# Shaping a nanobody against EthD

The starting design is a 124-residue nanobody that rests mainly its third binding loop, CDR3, against the ethyl tert-butyl ether degradation protein EthD from Sphingomonadales. All structures and outcomes here are computed predictions, not measurements.

Target: MAKLIVYYPRHEGHKFDRDYYKGTHMDVVNDAWGPHGLTGADVSWPYDDSQPFACLVALNFGSQDEIDAALGSPGTPGVLADVARFTDIEPAIYRTA

Starting binder: QVQLVESGGSLVQPGGSLRLSCAASGRTSDILFTGWFRQAPGKEREFVAAINRSGDETNYADSAKGRFTLSRDNTKNTVYLQMNSLKPDDTAVYYCAAVALTSRGFREILVLYWGQGTQVTVSS

Folding the sequences together gives this model.
């Protein structure tokens, strides 16, 4: 089991559409990365406005090889193109063992 | 930084063919894959096709399957889109896009780069 953590460091005046993220964006992600072993997504919202990220999601995969395949897959441009629909924050990644 | 330059857009008759090119420069080692999107007047930008860095995995939108072919020239950092059997519905600005993984401080950021676009017009 491996997780790809995607997080969105907030900046002054940022925008983040939570409803779009949970709905449409997660559909785009599942369509793109489901074929590469994505089995679930655990979205976390900041407890309050003092937290450093506007959003953090843990994307569950079966292995690090599947994460590599997903990030390098032809579907990933569509995932990244969709980011502008809900936020102006560039997504950062963190990989867990 | 990655720079993408498209070329090859033109006016063609229905049934014709065109070959688009996307040349990448700069920190090309950061690129995970390269692809094409298009945007017709009054429509949203839509995915057309993409190829990963090694060239062994490709993906085509349904509207492109069977008519469009991606290829890669490893010596020139260039991706080609061969478009055959063109229809008026293929009229659009075609944009090259590249997904890269780049470092900013202690963070790894996924970044999407776009070219300037090249106009393809299919008209009798």
């Amino acid at each position: 089991m491996a997780k790809l953590i995607v997080y969105y460091p907030r900046h002054e005046g940022h925008k983040f559409d939570r409803d779009y993220y949970k709905g449409t964006h997660m559909d785009v992600v599942n369509d793109a990365w489901g074929p590469h072993g994505l089995t679930g997504a655990d979205v976390s919202w900041p407890y309050d406005d003092s937290q450093p990220f506007a959003c953090l999601v843990a994307l569950n995969f079966g292995s690090q090889d599947e994460i590599d395949a997903a990030l390098g897959s032809p579907g990933t441009p569509g995932v990244l193109a969709d980011v502008a629909r809900f936020t102006d924050i560039e997504p950062a990644i963190y990989r867990t063992a | 930084q990655v720079q993408l330059v498209e070329s090859g857009g033109s006016l063609v008759q229905p049934g014709g063919s065109l070959r688009l090119s996307c040349a990448a420069s700069g920190r090309t080692s950061d690129i995970l894959f390269t692809g094409w999107f298009r945007q017709a007047p009054g429509k949203e930008r839509e995915f057309v096709a993409a190829i990963n860095r090694s060239g062994d995995e490709t993906n085509y939108a349904d509207s492109a399957k069977g008519r469009f072919t991606l290829s890669r020239d490893n010596t020139k950092n260039t991706v080609y889109l061969q478009m055959n059997s063109l229809k008026p519905d293929d009229t659009a600005v075609y944009y090259c896009a590249a997904v890269a993984l780049t470092s900013r401080g202690f963070r790894e950021i996924l970044v999407l780069y776009w070219g300037q676009g090249t106009q393809v017009t299919v008209s009798s």

Numbering runs sequentially along each chain, without an antibody scheme. The binder's Phe33, Phe37, Val99 and Leu112 cover a helical patch around target Pro77 and Leu80, while CDR2 touches target Pro74. Binder residues 108 and 110 make backbone hydrogen bonds with target Ile93 and Pro91. Salt bridges join binder Glu44 to target Arg85 and binder Arg104 to target Glu90.

Each trial edits the best design so far and is compared with it.

## CDR2 and the helical patch

Asparagine 59 to proline, arginine 107 to leucine and leucine 112 to phenylalanine: keep or toss? Toss; predicted binding worsens. Pro59 and Phe112 retain their predecessors' contacts, but Leu107 reaches only target Tyr7, losing Pro9. Binder Val99 also slips off target Thr76 and Pro77, and new contacts from binder Phe47 and Asn52 apparently fail to compensate.

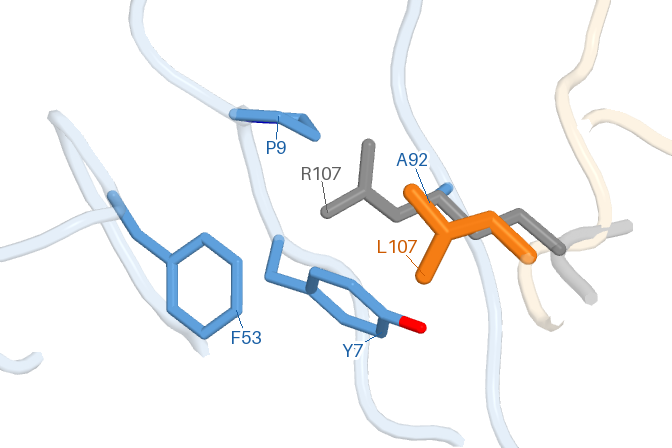
Arginine 107 to leucine near target Tyr7 and Pro9, with the old side chain gray, the new one orange and target residues blue. Throughout, dashed lines are the polar contacts of just the one model drawn; the text counts only contacts that most of the models share.

Is binding tighter or looser after alanine 50 to proline, glutamate 57 to serine and valine 99 to isoleucine? Looser, the prediction says. Pro50 picks up target Pro74 as the short Ser57 lets it go, and Ile99 touches the same helical residues as valine. Binder Leu110 loses its backbone hydrogen bond to target Pro91, a possible cause.

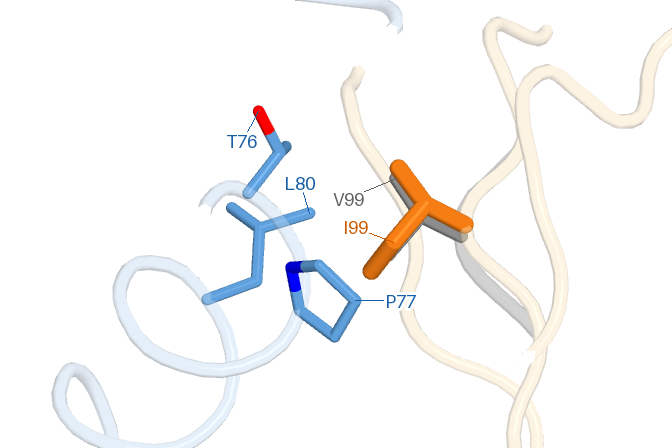
Valine 99 to isoleucine beside target Thr76, Pro77 and Leu80.

Does the binder bind better with glutamate 57 to histidine and leucine 112 to glutamate? No, it is predicted to bind far worse, and no reliable complex emerges. Glu57 ordinarily lies against target Pro74, and Leu112 against target Leu80 and Ala81. A carboxylate on that nonpolar surface would shed water without gaining a partner, though the histidine may contribute too.

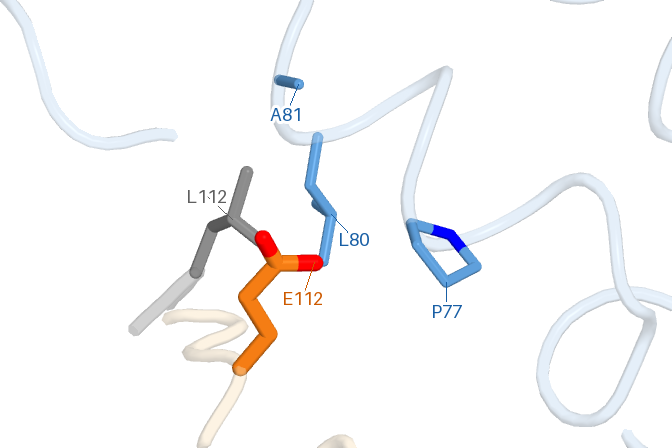
Leucine 112 to glutamate beside target Pro77, Leu80 and Ala81.

Are phenylalanine 33 to tyrosine, valine 99 to alanine and valine 111 to proline together affinity-enhancing, affinity-reducing or neutral? Strongly affinity-reducing, as modelled, with the binder's placement uncertain. Tyrosine adds a hydroxyl to a ring lying on target Gly72 and Pro77, and alanine offers less to cover target Leu80. Val111 only grazes the target, but proline could distort the neighbouring hydrogen-bonded backbone.

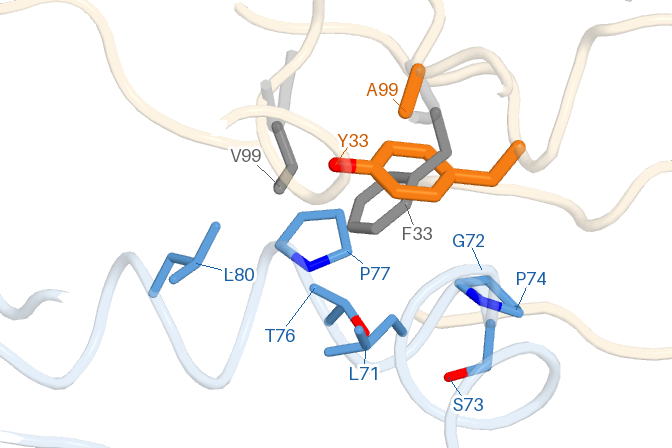
Phenylalanine 33 to tyrosine and valine 99 to alanine around target Gly72, Thr76, Pro77 and Leu80.

## CDR3 and its neighbours, from strands to helix

Would glutamate 57 to tyrosine and arginine 107 to tryptophan strengthen, weaken or preserve binding? Weaken it, by this estimate. Tyr57 leaves target Pro74 and merely brushes His36 and Gly72. Trp107 exchanges target Tyr7 for Phe53 and Ala92 while keeping Pro9. Binder Leu110 again loses its hydrogen bond, suggesting that wider side-chain contact does not repay disturbed backbone pairing.

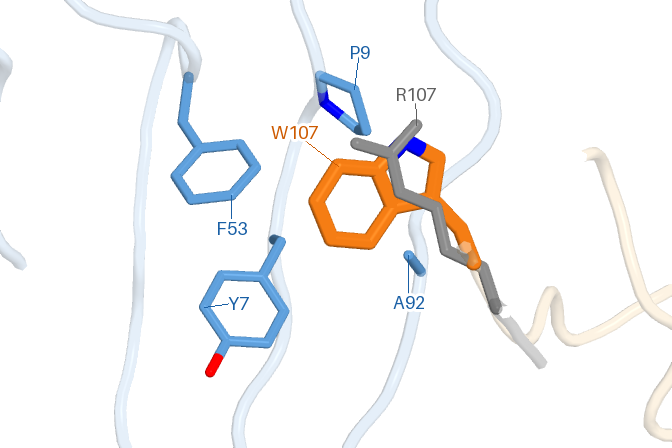
Arginine 107 to tryptophan among target Tyr7, Pro9, Phe53 and Ala92.

With glutamate 108 to aspartate and leucine 112 to phenylalanine, does the binder retain less affinity than the best design so far? Yes, far less is predicted, and no dependable arrangement is found. Aspartate draws the charge closer to the backbone that pairs with target Ile93. Phenylalanine puts a rigid ring where leucine meets target Leu80 and Ala81. It can fit there, as the first trial shows, so simple crowding is an incomplete explanation.

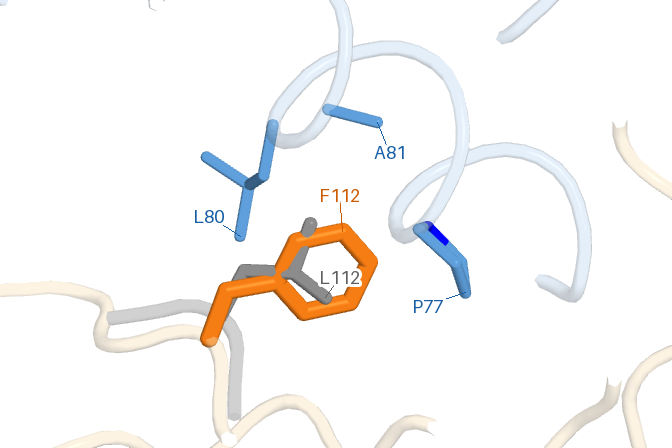
Leucine 112 to phenylalanine beside target Pro77, Leu80 and Ala81.

Keep or toss phenylalanine 33 to proline and leucine 101 to aspartate? Toss; computed binding worsens sharply, leaving no trustworthy complex. Proline removes the ring lying on target Gly72 and Pro77 and constrains CDR1. Aspartate puts a charge where leucine meets the nonpolar target Ile93. Either could be responsible.

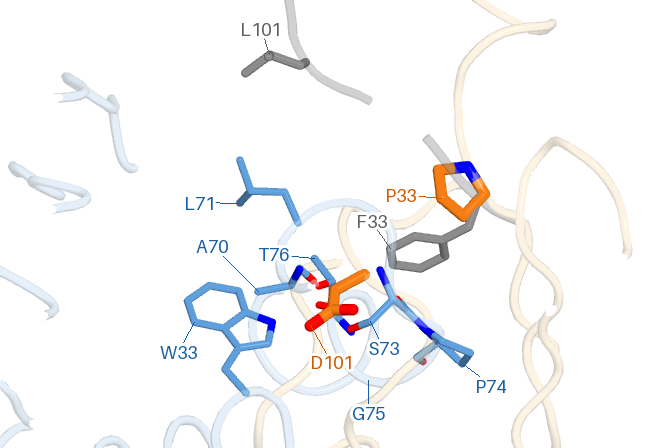
Phenylalanine 33 to proline and leucine 101 to aspartate, overlaid on the earlier design's pose, with target Leu71, Pro74 and Thr76.

Tighter or looser after glutamate 108 to aspartate and leucine 110 to glutamate? Much looser in the model, which cannot settle the binder's position. Both original residues pair with the target's backbone, and Leu110 also links target Leu80 and Ile93 through its side chain. Glutamate probably suits that greasy spot poorly, although Asp108 has already appeared in one steep decline.

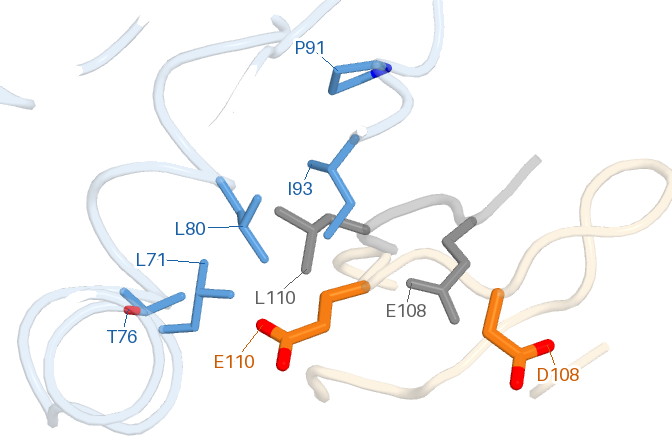
Leucine 110 to glutamate and glutamate 108 to aspartate near target Leu80, Pro91 and Ile93.

Is binding better with valine 99 to leucine, glycine 105 to histidine and leucine 110 to valine? No, it is expected to be far worse, with no convincing fit. The swaps at 99 and 110 stay hydrophobic but change the shapes meeting target Leu80, and valine may be too short to reach target Ile93 as well. Gly105 has no lasting target contact, yet its flexibility may help CDR3 turn.

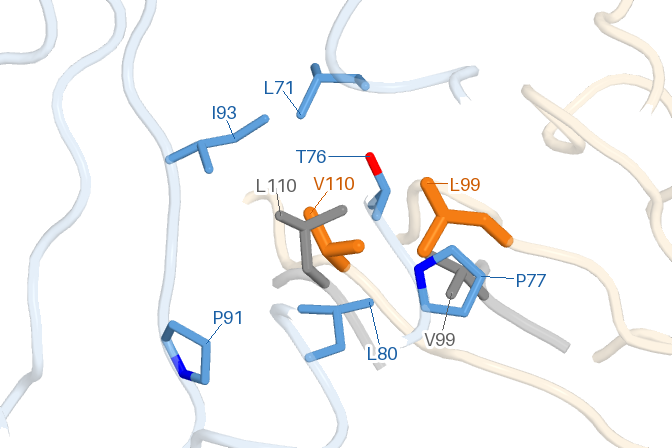
Leucine 110 to valine and valine 99 to leucine around target Pro77, Leu80 and Ile93.

How would you categorise arginine 107 to phenylalanine with leucine 112 to phenylalanine? As strongly affinity-reducing in the prediction, which yields no reliable complex. Rings replace flexible chains against target Tyr7 and Pro9 at one site and target Leu80 and Ala81 at the other. Every variant with Phe112 has now fallen behind, though never with that edit alone.

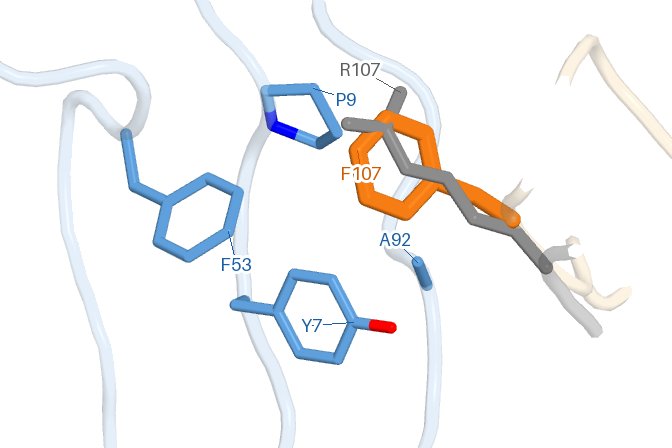
Arginine 107 to phenylalanine near target Tyr7, Pro9, Phe53 and Ala92.

What is your estimate for leucine 101 to isoleucine and leucine 110 to aspartate: stronger, weaker or preserved binding? Far weaker, by this calculation, with the docking uncertain. Both leucines ordinarily touch target Ile93. Isoleucine keeps the nonpolar character, whereas aspartate is short and charged. Together with the glutamate and valine variants, this suggests that position 110 needs both reach and hydrophobicity.

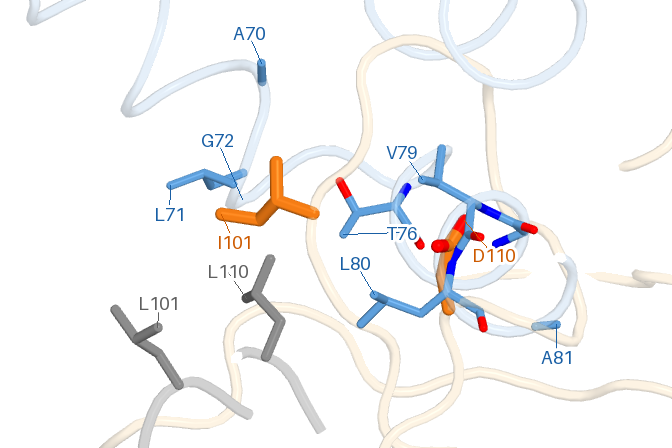
Leucine 101 to isoleucine and leucine 110 to aspartate, overlaid on the earlier design's pose, with target Leu71, Thr76 and Leu80.

## CDR1, CDR2 and the strand edge

Does the binder retain less affinity after phenylalanine 33 to tryptophan and leucine 101 to phenylalanine? Yes, less is predicted. Despite its size, Trp33 keeps only target Gly72 and Pro77, losing Ser73 and Thr76. Phe101 stays on target Ile93, and binder Glu108 joins it there. Binder Leu110, however, loses both that contact and its hydrogen bond to target Pro91, perhaps displaced by the added bulk.

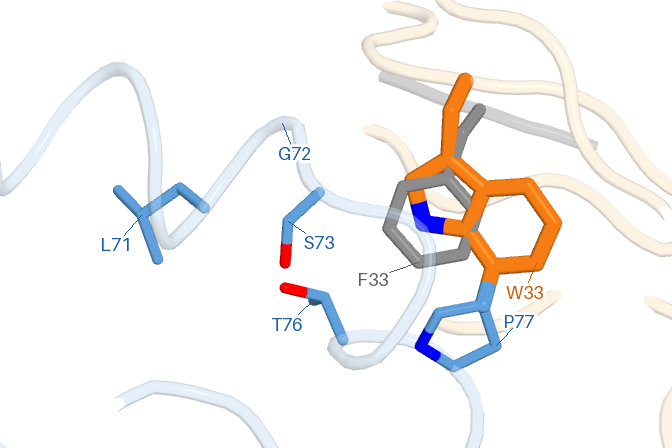
Phenylalanine 33 to tryptophan beside target Gly72, Ser73, Thr76 and Pro77.

Glutamate 108 to leucine and isoleucine 109 to phenylalanine: keep or toss? Either; predicted binding is about the same, and the edits are not carried forward. Leu108 preserves the backbone bond to target Ile93 and adds side-chain packing there. Phe109 adds target Pro9 to the existing Glu90, Pro91 and Ala92 contacts. These additions do not explain the unchanged result.

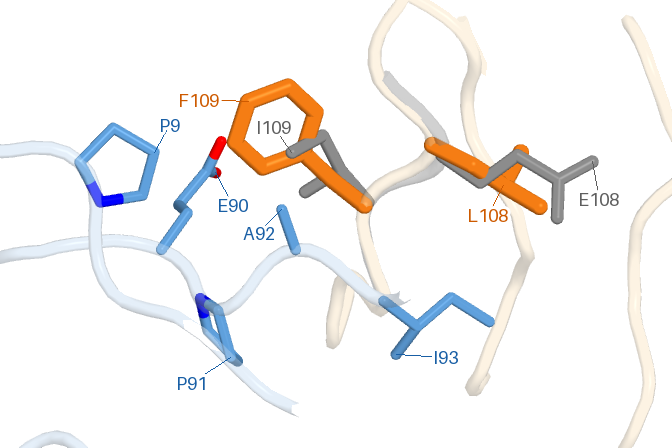
Isoleucine 109 to phenylalanine and glutamate 108 to leucine along target Pro9, Glu90, Pro91, Ala92 and Ile93.

Do asparagine 52 to phenylalanine, glutamate 57 to glutamine and asparagine 59 to aspartate make binding tighter or looser? Much looser, as computed, with no secure placement. Asn52 only skims target Gly72, while Glu57 and Asn59 rest on target Pro74. A bulky ring and a relocated negative charge may both disturb this edge, but their effects cannot be separated.

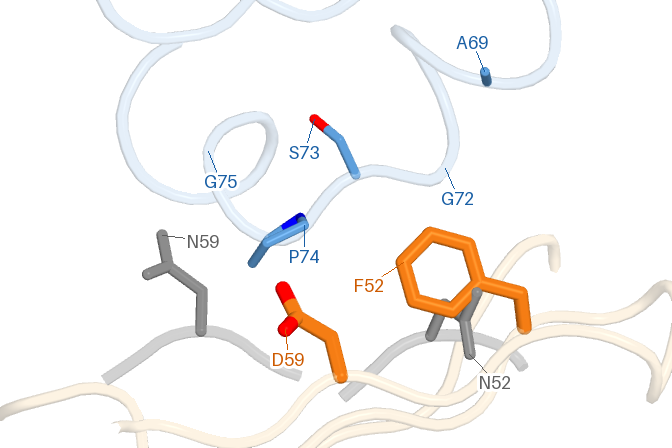
Asparagine 52 to phenylalanine and asparagine 59 to aspartate near target Gly72, Ser73 and Pro74.

Does the binder bind better with alanine 50 to serine and isoleucine 109 to phenylalanine? Yes, it is predicted to bind far better, and both edits carry forward. Phe109 again extends the packing to target Pro9. Position 50 trades a faint contact with target Pro77 for one with Pro74. Because Phe109 brought no net gain alongside Leu108, the serine or the combination may matter, but the contacts hardly explain so large a change.

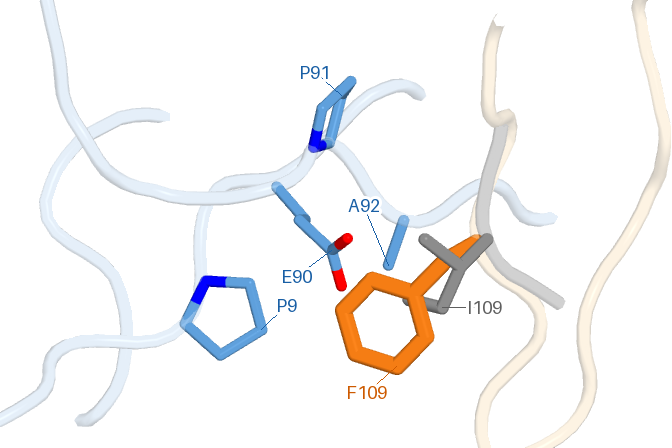
Isoleucine 109 to phenylalanine beside target Pro9, Glu90, Pro91 and Ala92.

Are threonine 34 to histidine and arginine 107 to isoleucine affinity-enhancing, affinity-reducing or neutral? Affinity-enhancing, by prediction, and both are kept. Neither residue at 34 holds a steady target contact. Ile107 only brushes target Tyr7 and Ala92, where arginine lay against Tyr7 and Pro9, and binder Phe109 loses target Pro91. The contacts leave this gain unexplained; an effect on loop shape is possible.

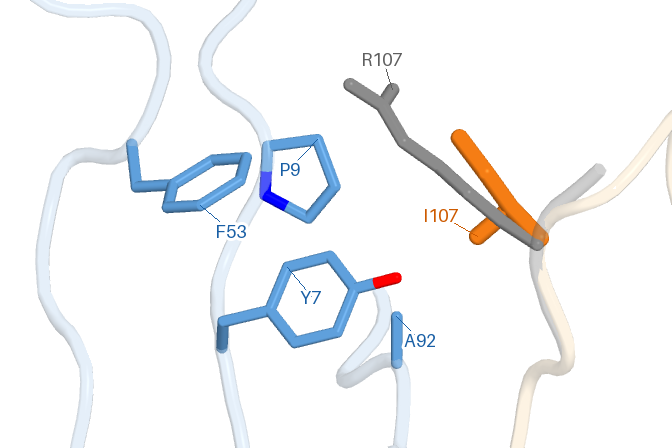
Arginine 107 to isoleucine near target Tyr7, Pro9, Phe53 and Ala92.

Would phenylalanine 33 to serine, glutamate 108 to leucine and valine 111 to leucine strengthen, weaken or preserve binding? Strengthen it, by this estimate, and all three are kept. Ser33 only grazes the target stretch from Gly72 to Pro77 that the ring covered. Leu108 adds packing on target Ile93, and Leu111 firms up a faint contact with target Glu90.

Elsewhere, binder Ser50 gains a hydrogen bond to the backbone of target Pro74, Phe37 gains target Ala81, and Glu44 recovers its salt bridge to target Arg85. Binder Phe47 and Leu101 lose target Pro74 and Ile93, respectively. The smaller residue at 33 may let the binder settle differently, though no edit is isolated.

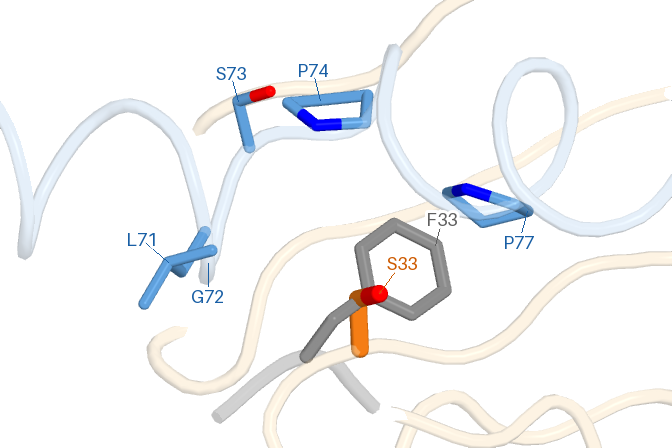
Phenylalanine 33 to serine beside target Gly72, Ser73, Pro74 and Pro77.

## The whole interface

This last variant is the best overall, with a confidently modelled interface and far better predicted binding than the start. It carries Ser33, His34, Ser50, Ile107, Leu108, Phe109 and Leu111.

Final binder: QVQLVESGGSLVQPGGSLRLSCAASGRTSDILSHGWFRQAPGKEREFVASINRSGDETNYADSAKGRFTLSRDNTKNTVYLQMNSLKPDDTAVYYCAAVALTSRGFILFLLLYWGQGTQVTVSS

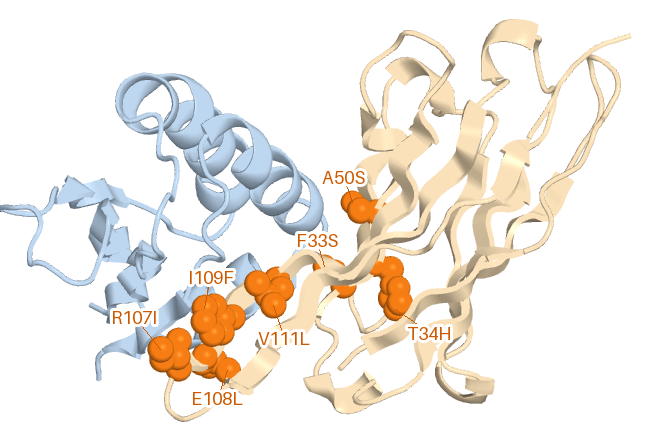
The final complex, with the target pale blue, the binder pale orange and side chains that differ from the start as orange spheres.

The predictions favor a well-fitted hydrophobic centre: binder Val99, Leu110 and Leu112 around target Leu80, with Phe37 on target Pro77 and Ala81. They also favor intact backbone pairing from binder 108 and 110 to target Ile93 and Pro91, supported by nonpolar Leu108, Phe109 and Leu111.

At the edges, the favored design has a small hydrogen-bond donor at 50 and retains Asn52 and Glu57, all against target Pro74. It keeps the salt bridges from binder Glu44 and Arg104 to target Arg85 and Glu90, and needs no ring at 33.

Although every trial combines edits, the predictions argue against acidic residues at binder 101, 110 and 112, aspartate at 108, resizing Val99, shortening Leu110, and aromatic rings at 107 or 112.